Side-Chain Replacements in a Minibinder Against a Flavobacterium DUF4142 Domain-Containing Protein

Target, the DUF4142 domain-containing protein: MLLGAALITMTLGATSCKDNKETDPTEVAEEQNEAKFEDTNEAKEEDAEYFVFAADLNMKEIELAKLAQQKSTNAEVRAFAEILFNDHTKAMEDLKKNAELKNISLPTALSEDGKEVYDKLSKEKTEDFDKKYVDMMVDGHEEAVKKMEKASEEANDEEIKMWAADMLPTLKTHYNEAVRLQDLIKEMK

Starting binder: METFEERFEYLLALLARLFDSKLDKRIEENGGKMSDEDIIEFLRDFYEYVVEQFEMFLEQEEKLSQ

Modelled complex:
């Protein structure tokens, strides 16, 4: 009862009777940034979207990595998942510091899309889990690399460009390692 | 197809990275300093982790060799 009540109150009654869209943490953060910047700094509002994307990505990667550490039966996948957990935890901490300095709002909970991805992975049978997780890591890091490349080239704020560029080597390493694991798992089946 | 040695070297590389990150995290959790007892506890925890990873790896390799 107390645990269930705490979980309900943690959603902050964000499930208004109007629209689930109002309760999605990424949309809430985007609306907060719009309210802050739309009339006075449109370029910063645009750049804030990169931070919101990165926050959602880091939180998703952290939660999926926790599942993999618990459920994977492959030594390399488990070690890789812990590395991802550590790297994305640090990346989230750094992002929070940068967002505070720039007055950018970040989501503080996993998006609805992130929850759906987590739920799908959590339901995978043991024999299919490693493939599903690693496939998600390949796809997710490919998207992350593309988004950060775009930020590093097109962001309006030079510090945000530099932040994105600084993330790229790690994200590319994660991607390459995920592809290697994808190939290794294919050989095991 | 990678060889046994290549797969084992990859696992060792991952574990080496984890040793560094796990040690840094443990130092931070202990307030930036670790007594000899704290260090011994960390090393025992990491040893147990490595043993678990090696056992999984060996089971995987046995399946590949069949």
């Amino acid at each position: 009862m107390l645990l269930g009540a705490a979980l309900i109150t943690m959603t902050l009654g964000a499930t208004s009777c109007k629209d689930n869209k109002e309760t999605d943490p990424t949309e809430v953060a985007e609306e907060q940034n719009e309210a802050k910047f739309e009339d006075t700094n449109e370029a910063k509002e645009e750049d804030a979207e990169y931070f919101v994307f990165a926050a959602d990505l880091n939180m998703k990667e952290i939660e999926l990595a926790k599942l993999a550490q618990q459920k994977s039966t492959n030594a390399e996948v488990r070690a890789f998942a812990e590395i991802l957990f550590n790297d994305h935890t640090k990346a989230m901490e750094d992002l929070k510091k940068n967002a505070e300095l720039k007055n950018i709002s970040l989501p503080t909970a996993l998006s609805e899309d992130g929850k759906e991805v987590y739920d799908k992975l959590s339901k995978e049978k043991t024999e299919d889990f490693d493939k599903k997780y690693v496939d998600m890591m390949v796809d997710g890091h490919e998207e992350a690399v593309k988004k950060m490349e775009k930020a590093s080239e097109e962001a309006n704020d030079e510090e945000i460009k530099m932040w994105a560029a600084d993330m790229l080597p790690t994200l590319k390493t994660h991607y390459n390692e995920a592809v290697r694991l994808q190939d290794l798992i294919k050989e095991m089946k | 197809m990678e060889t046994f040695e290549e797969r084992f070297e990859y696992l060792l590389a991952l574990l080496a990275r984890l040793f560094d990150s796990k040690l840094d995290k443990r130092i931070e959790e202990n307030g930036g300093k670790m007594s000899d007892e704290d260090i011994i506890e960390f090393l025992r925890d990491f040893y147990e982790y490595v043993v678990e990873q090696f056992e999984m790896f060996l089971e995987q390799e046995e399946k590949l060799s069949q």

All structures and effects on binding described here were predicted by computation, not measured.

1. The variant changing binder tyrosine 49 to phenylalanine and methionine 56 to leucine behaved as an improved binder in the prediction. Removing the hydroxyl at 49 ended a hydrogen bond to target Glu82, leaving only a light touch. Leu56 lay against target Thr73, Ala75 and Arg78, as methionine had. The less flexible leucine may have suited that patch, but neither replacement was tested alone. Both entered the parent sequence.

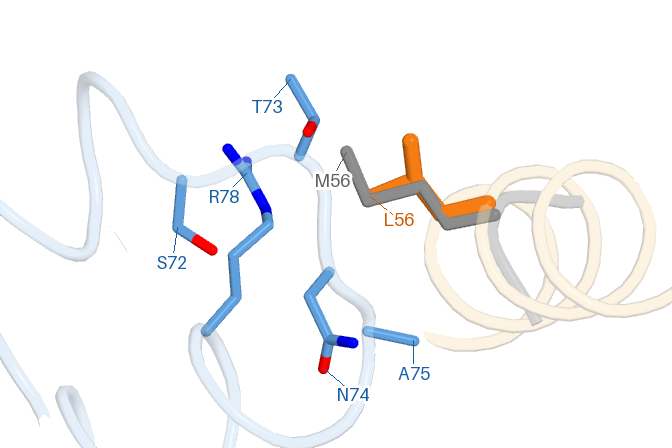
Methionine 56 to leucine near target Thr73, Ala75 and Arg78, with the old side chain gray, the new one orange and target residues blue. Here and below, any dashes link polar atoms that lie close in one sampled model; the discussion ignores those that don't recur across predictions.

2. Versus the parent sequence, arginine 17 to leucine with leucine 18 to tyrosine was predicted to bind far worse. Arg17 had touched target Ile83 and formed a salt bridge with Glu177, while Leu18 had rested on target Ala79, Glu82 and Ile83. The variant could not be placed reliably, so the lost charge and the bulky ring remained only possible causes.

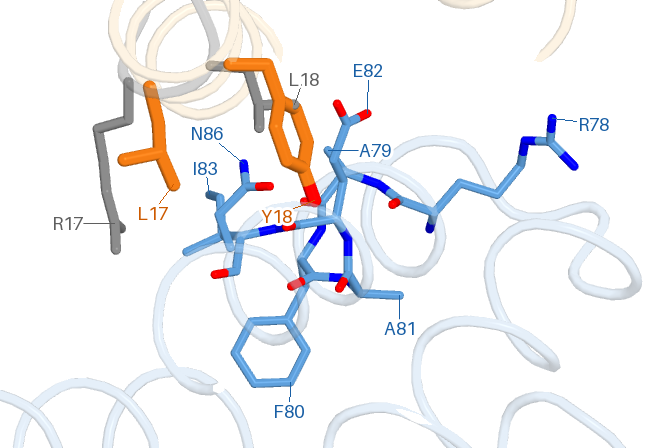
Arginine 17 to leucine and leucine 18 to tyrosine, overlaid on the parent pose near target Ala79, Glu82 and Ile83.

3. In predicted binding, leucine 14 to valine with phenylalanine 57 to methionine was a step backward. Met57 kept the contact with target Glu76, whereas the shorter Val14 reached only target Ala79 and Ile83. Binder Tyr10 and Leu11 also lost Glu76, although binder Arg7 gained a salt bridge to it. The packing on helix 1 seemed to have loosened, and the pair was dropped.

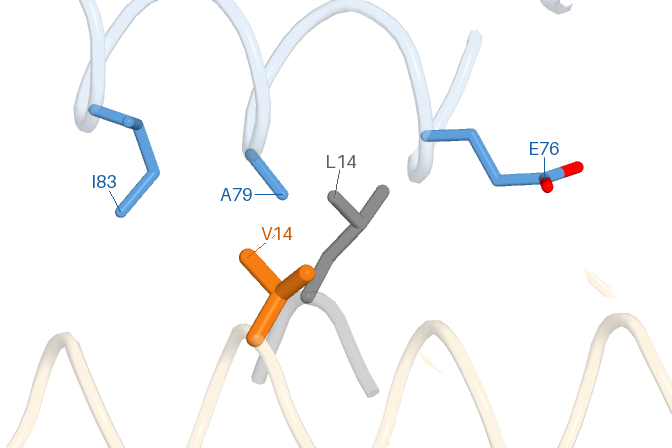
Leucine 14 to valine beside target Glu76, Ala79 and Ile83.

4. The computed effect of methionine 1 to histidine, tyrosine 10 to aspartate and leucine 56 to tryptophan was strongly negative. The old residues had contacted, respectively, target Glu187; Glu76, Arg180 and Leu181; and Thr73, Ala75 and Arg78. No dependable pose emerged. Aspartate may have been repelled by Glu76, or tryptophan may have crowded its patch.

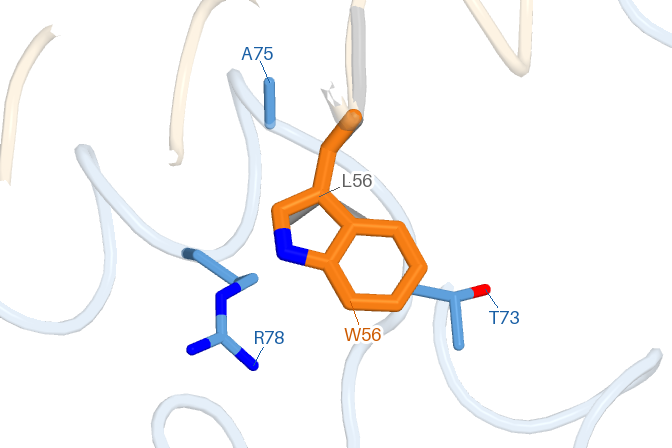
Leucine 56 to tryptophan, overlaid on the parent pose near target Thr73, Ala75 and Arg78.

5. Applied to this binder, methionine 1 to arginine with leucine 11 to glutamine was predicted to be highly detrimental. Met1 had touched target Glu187, and Leu11 had covered target Ala75 and Glu76. The variant's position was uncertain. A polar amide in place of a nonpolar interface residue was a plausible cause, though unproven.

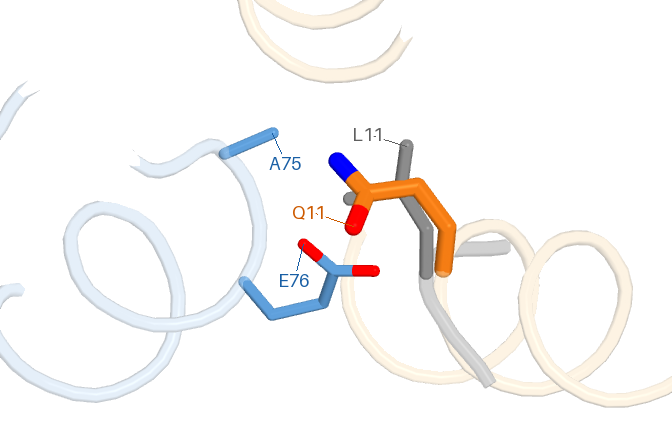
Leucine 11 to glutamine, overlaid on the parent pose near target Ala75 and Glu76.

6. Introducing glutamate 28 to arginine gave much looser predicted binding. Neither side chain held a consistent contact with the target, and elsewhere binder Leu56 lost target Arg78. These contacts did not explain so large a decline, and the replacement was set aside.

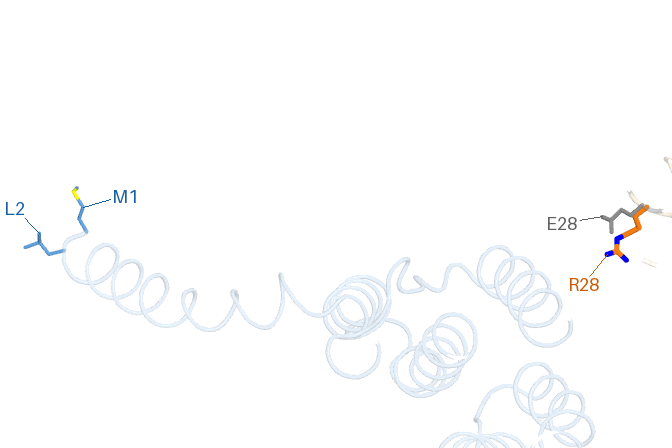
Glutamate 28 to arginine, shown with target Met1 and Leu2.

7. The methionine 1 to lysine variant was modelled as an improved binder. Methionine had rested against target Glu187, whereas lysine only grazed it. A positive charge near that acid may have helped, but no salt bridge appeared to confirm this. Lys1 joined the parent sequence.

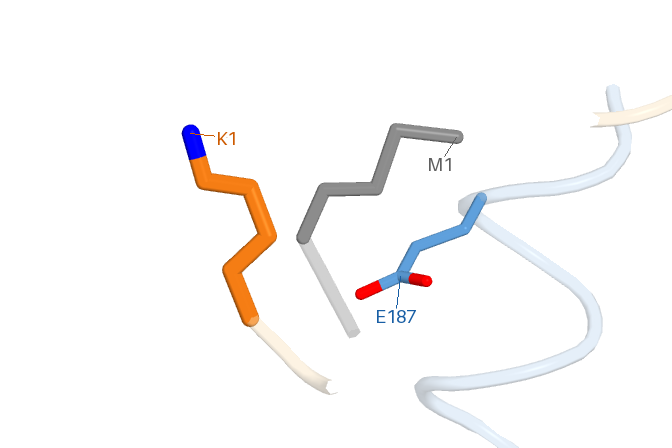
Methionine 1 to lysine beside target Glu187.

8. Versus this new parent sequence, glutamate 28 to arginine was predicted to bind far worse. Position 28 again had no lasting partner before or after, and this time binder Arg7 lost target Leu184. The size of the decline remained unexplained.

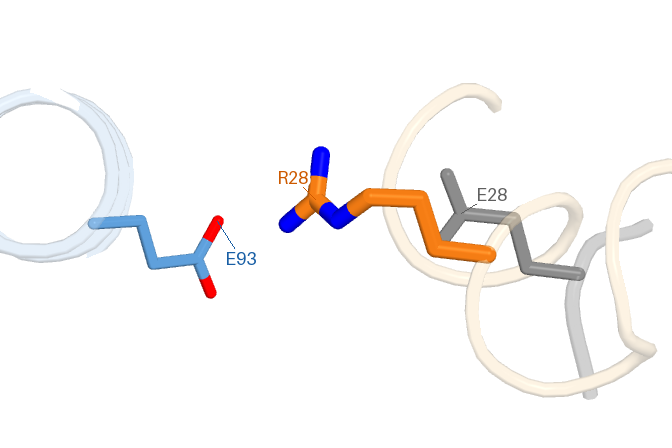
Glutamate 28 to arginine, shown with target Glu93.

9. In computed binding, phenylalanine 49 to histidine, phenylalanine 57 to leucine and leucine 64 to arginine together were a large step backward. His49 restored a hydrogen bond to target Glu82, and binder Arg7 formed a salt bridge with target Glu76. However, Leu57 only brushed Glu76, Arg64 scarcely reached target Met188, and binder Gln60 lost its hydrogen bond to Glu76. The new polar contacts apparently could not offset the poorer fit of helix 2.

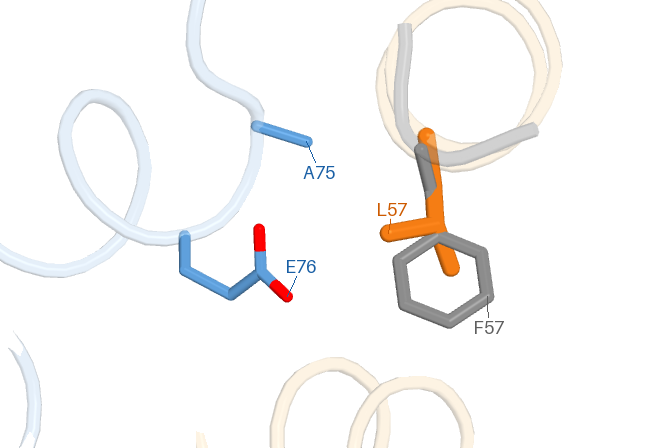
Phenylalanine 57 to leucine beside target Ala75 and Glu76.

10. The predicted effect of glutamate 6 to aspartate with leucine 14 to asparagine was strongly negative. Glu6 had only skimmed target Arg180, but Leu14 had nestled among target Glu76, Ala79 and Ile83. With no trustworthy pose to inspect, the loss of nonpolar surface at 14 was the likelier explanation.

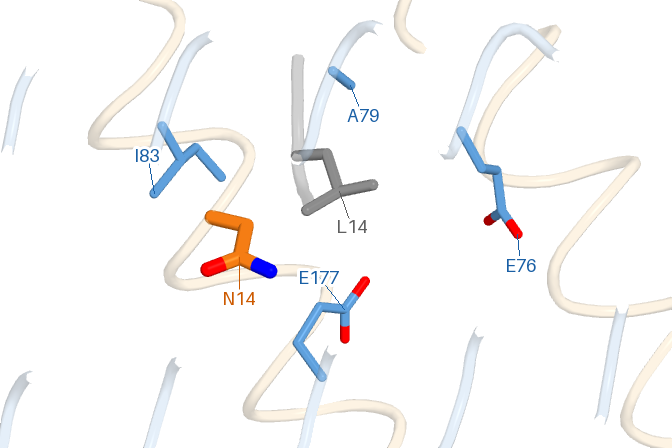
Leucine 14 to asparagine among target Glu76, Ala79, Ile83 and Glu177.

11. Glutamate 2 to methionine with leucine 64 to tryptophan was predicted to be detrimental to binding. Position 2 traded its salt bridge with target Arg180 for contact with Leu184 and a backbone hydrogen bond to Glu187. Trp64 kept target Met188, reached Glu187 and hydrogen-bonded to its backbone. The added contacts did not rescue the variant, perhaps because the lost salt bridge mattered more.

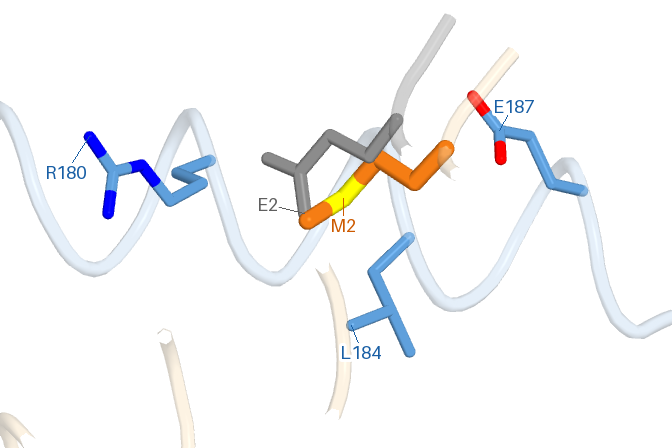
Glutamate 2 to methionine near target Arg180, Leu184 and Glu187.

12. Introducing leucine 14 to isoleucine with serine 21 to alanine led to much looser computed binding, with no reliable placement. Alanine could not make the hydrogen bond that Ser21 had formed with target Asn86. Isoleucine, like valine, branches close to the backbone and may have fitted target Glu76, Ala79 and Ile83 less well than leucine. Either change could have been responsible.

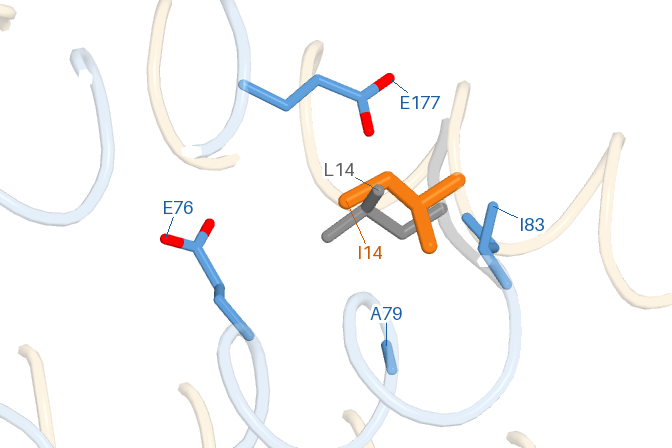
Leucine 14 to isoleucine among target Glu76, Ala79, Ile83 and Glu177.

13. The leucine 14 to glutamate variant behaved as a severely compromised binder in the prediction and found no convincing pose. This lone replacement showed that position 14 mattered in itself. A carboxylate was presumably ill-suited to covering target Ala79 and Ile83, especially with the target's acidic Glu76 and Glu177 nearby. Leucine stayed.

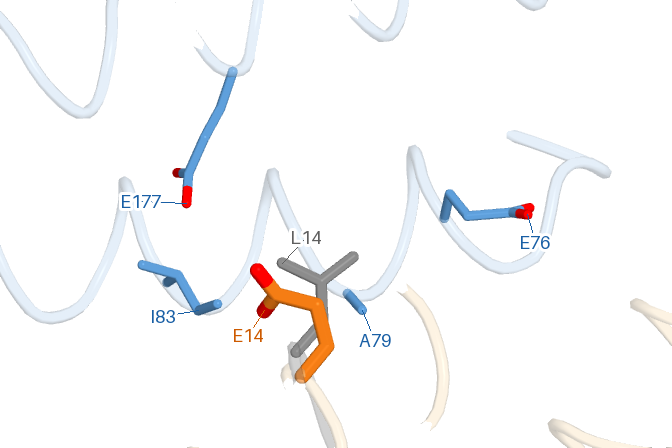
Leucine 14 to glutamate, overlaid on the parent pose near target Glu76, Ala79, Ile83 and Glu177.

14. Versus the parent sequence, tyrosine 10 to histidine, lysine 22 to serine and glutamate 28 to arginine together were predicted to bind better. His10 stayed against target Glu76 and Arg180 and added hydrogen bonds to Glu76 and Glu177, while binder Arg17 lost its salt bridge to Glu177. Position 22 exchanged a salt bridge with target Glu82 for a hydrogen bond to Asn86. Arg28, unfavorable twice on its own, now lay along target Lys90 and formed a salt bridge with Glu93, suggesting that its value depended on its companions. All three were carried forward, with no way to divide the credit.

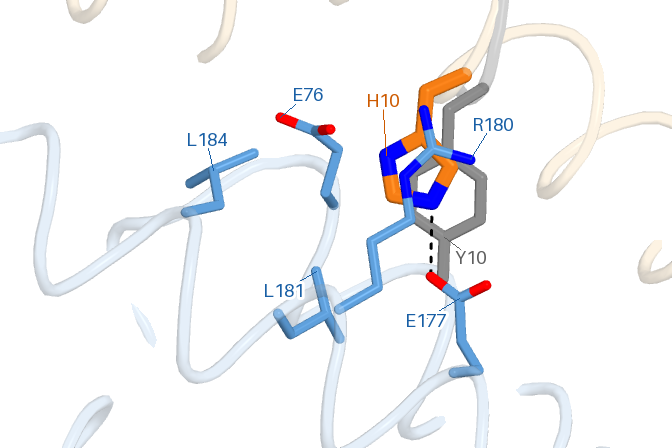
Tyrosine 10 to histidine near target Glu76, Glu177 and Arg180.

15. In predicted binding, leucine 18 to alanine with lysine 25 to arginine was an improvement over the parent sequence. Ala18 kept target Glu82 but gave up Ile83. Arg25 retained lysine's contact with target Phe85 and added a salt bridge to Glu82 and a hydrogen bond to Asn86. Binder Ser22 also gained a hydrogen bond to Glu82. The smaller residue at 18 may have made room for this polar network, and both replacements were kept.

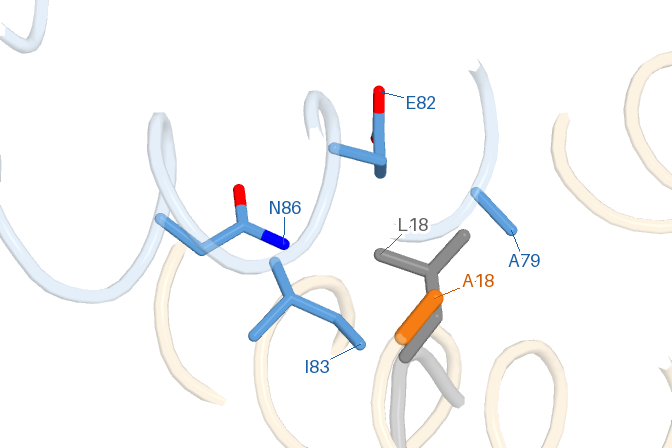
Leucine 18 to alanine near target Ala79, Glu82, Ile83 and Asn86.

This last variant was the best overall, with a confidently modelled interface and far better predicted binding than the starting binder: KETFEERFEHLLALLARAFDSSLDRRIRENGGKMSDEDIIEFLRDFYEFVVEQFELFLEQEEKLSQ

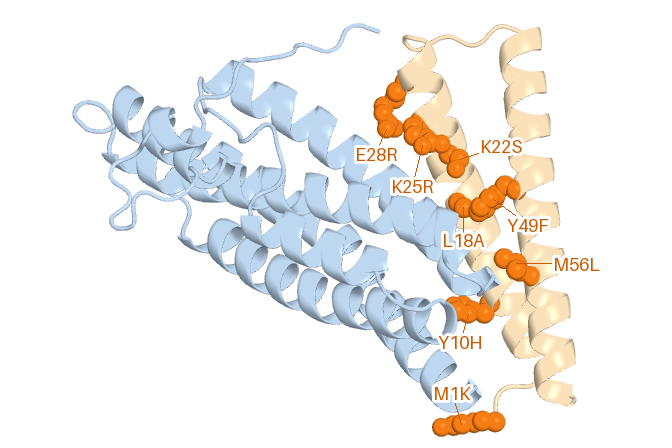
The final complex, with the target pale blue, the binder pale orange and side chains differing from the start as orange spheres.

The predictions favored a nonpolar center bordered by polar partners for the target's acidic residues. Binder Leu14 covered target Ala79 and Ile83, and Leu11 covered Ala75. On helix 2, the favored design placed binder Leu56 against target Thr73, Ala75 and Arg78, Gln60 at the Ala75 backbone, and Leu64 against Met188, with phenylalanine at 49 and 57.

Around that center, the predictions favored binder His10 hydrogen-bonding to target Glu76, Glu177 and Arg180, and binder Glu2 pairing with Arg180. Target Glu82 and Asn86 were served by binder Ser21, Ser22 and Arg25, beside a small Ala18. Lysine was preferred to methionine at binder position 1.

The clearest things to avoid were an acid at binder position 14 and Arg28 introduced alone, without its salt bridge to target Glu93. Other departures from Leu14, polar side chains at 11 or 64, aspartate at 10, and large rings at 18, 56 or 64 also fared poorly, but only in combinations, so those cautions were less certain.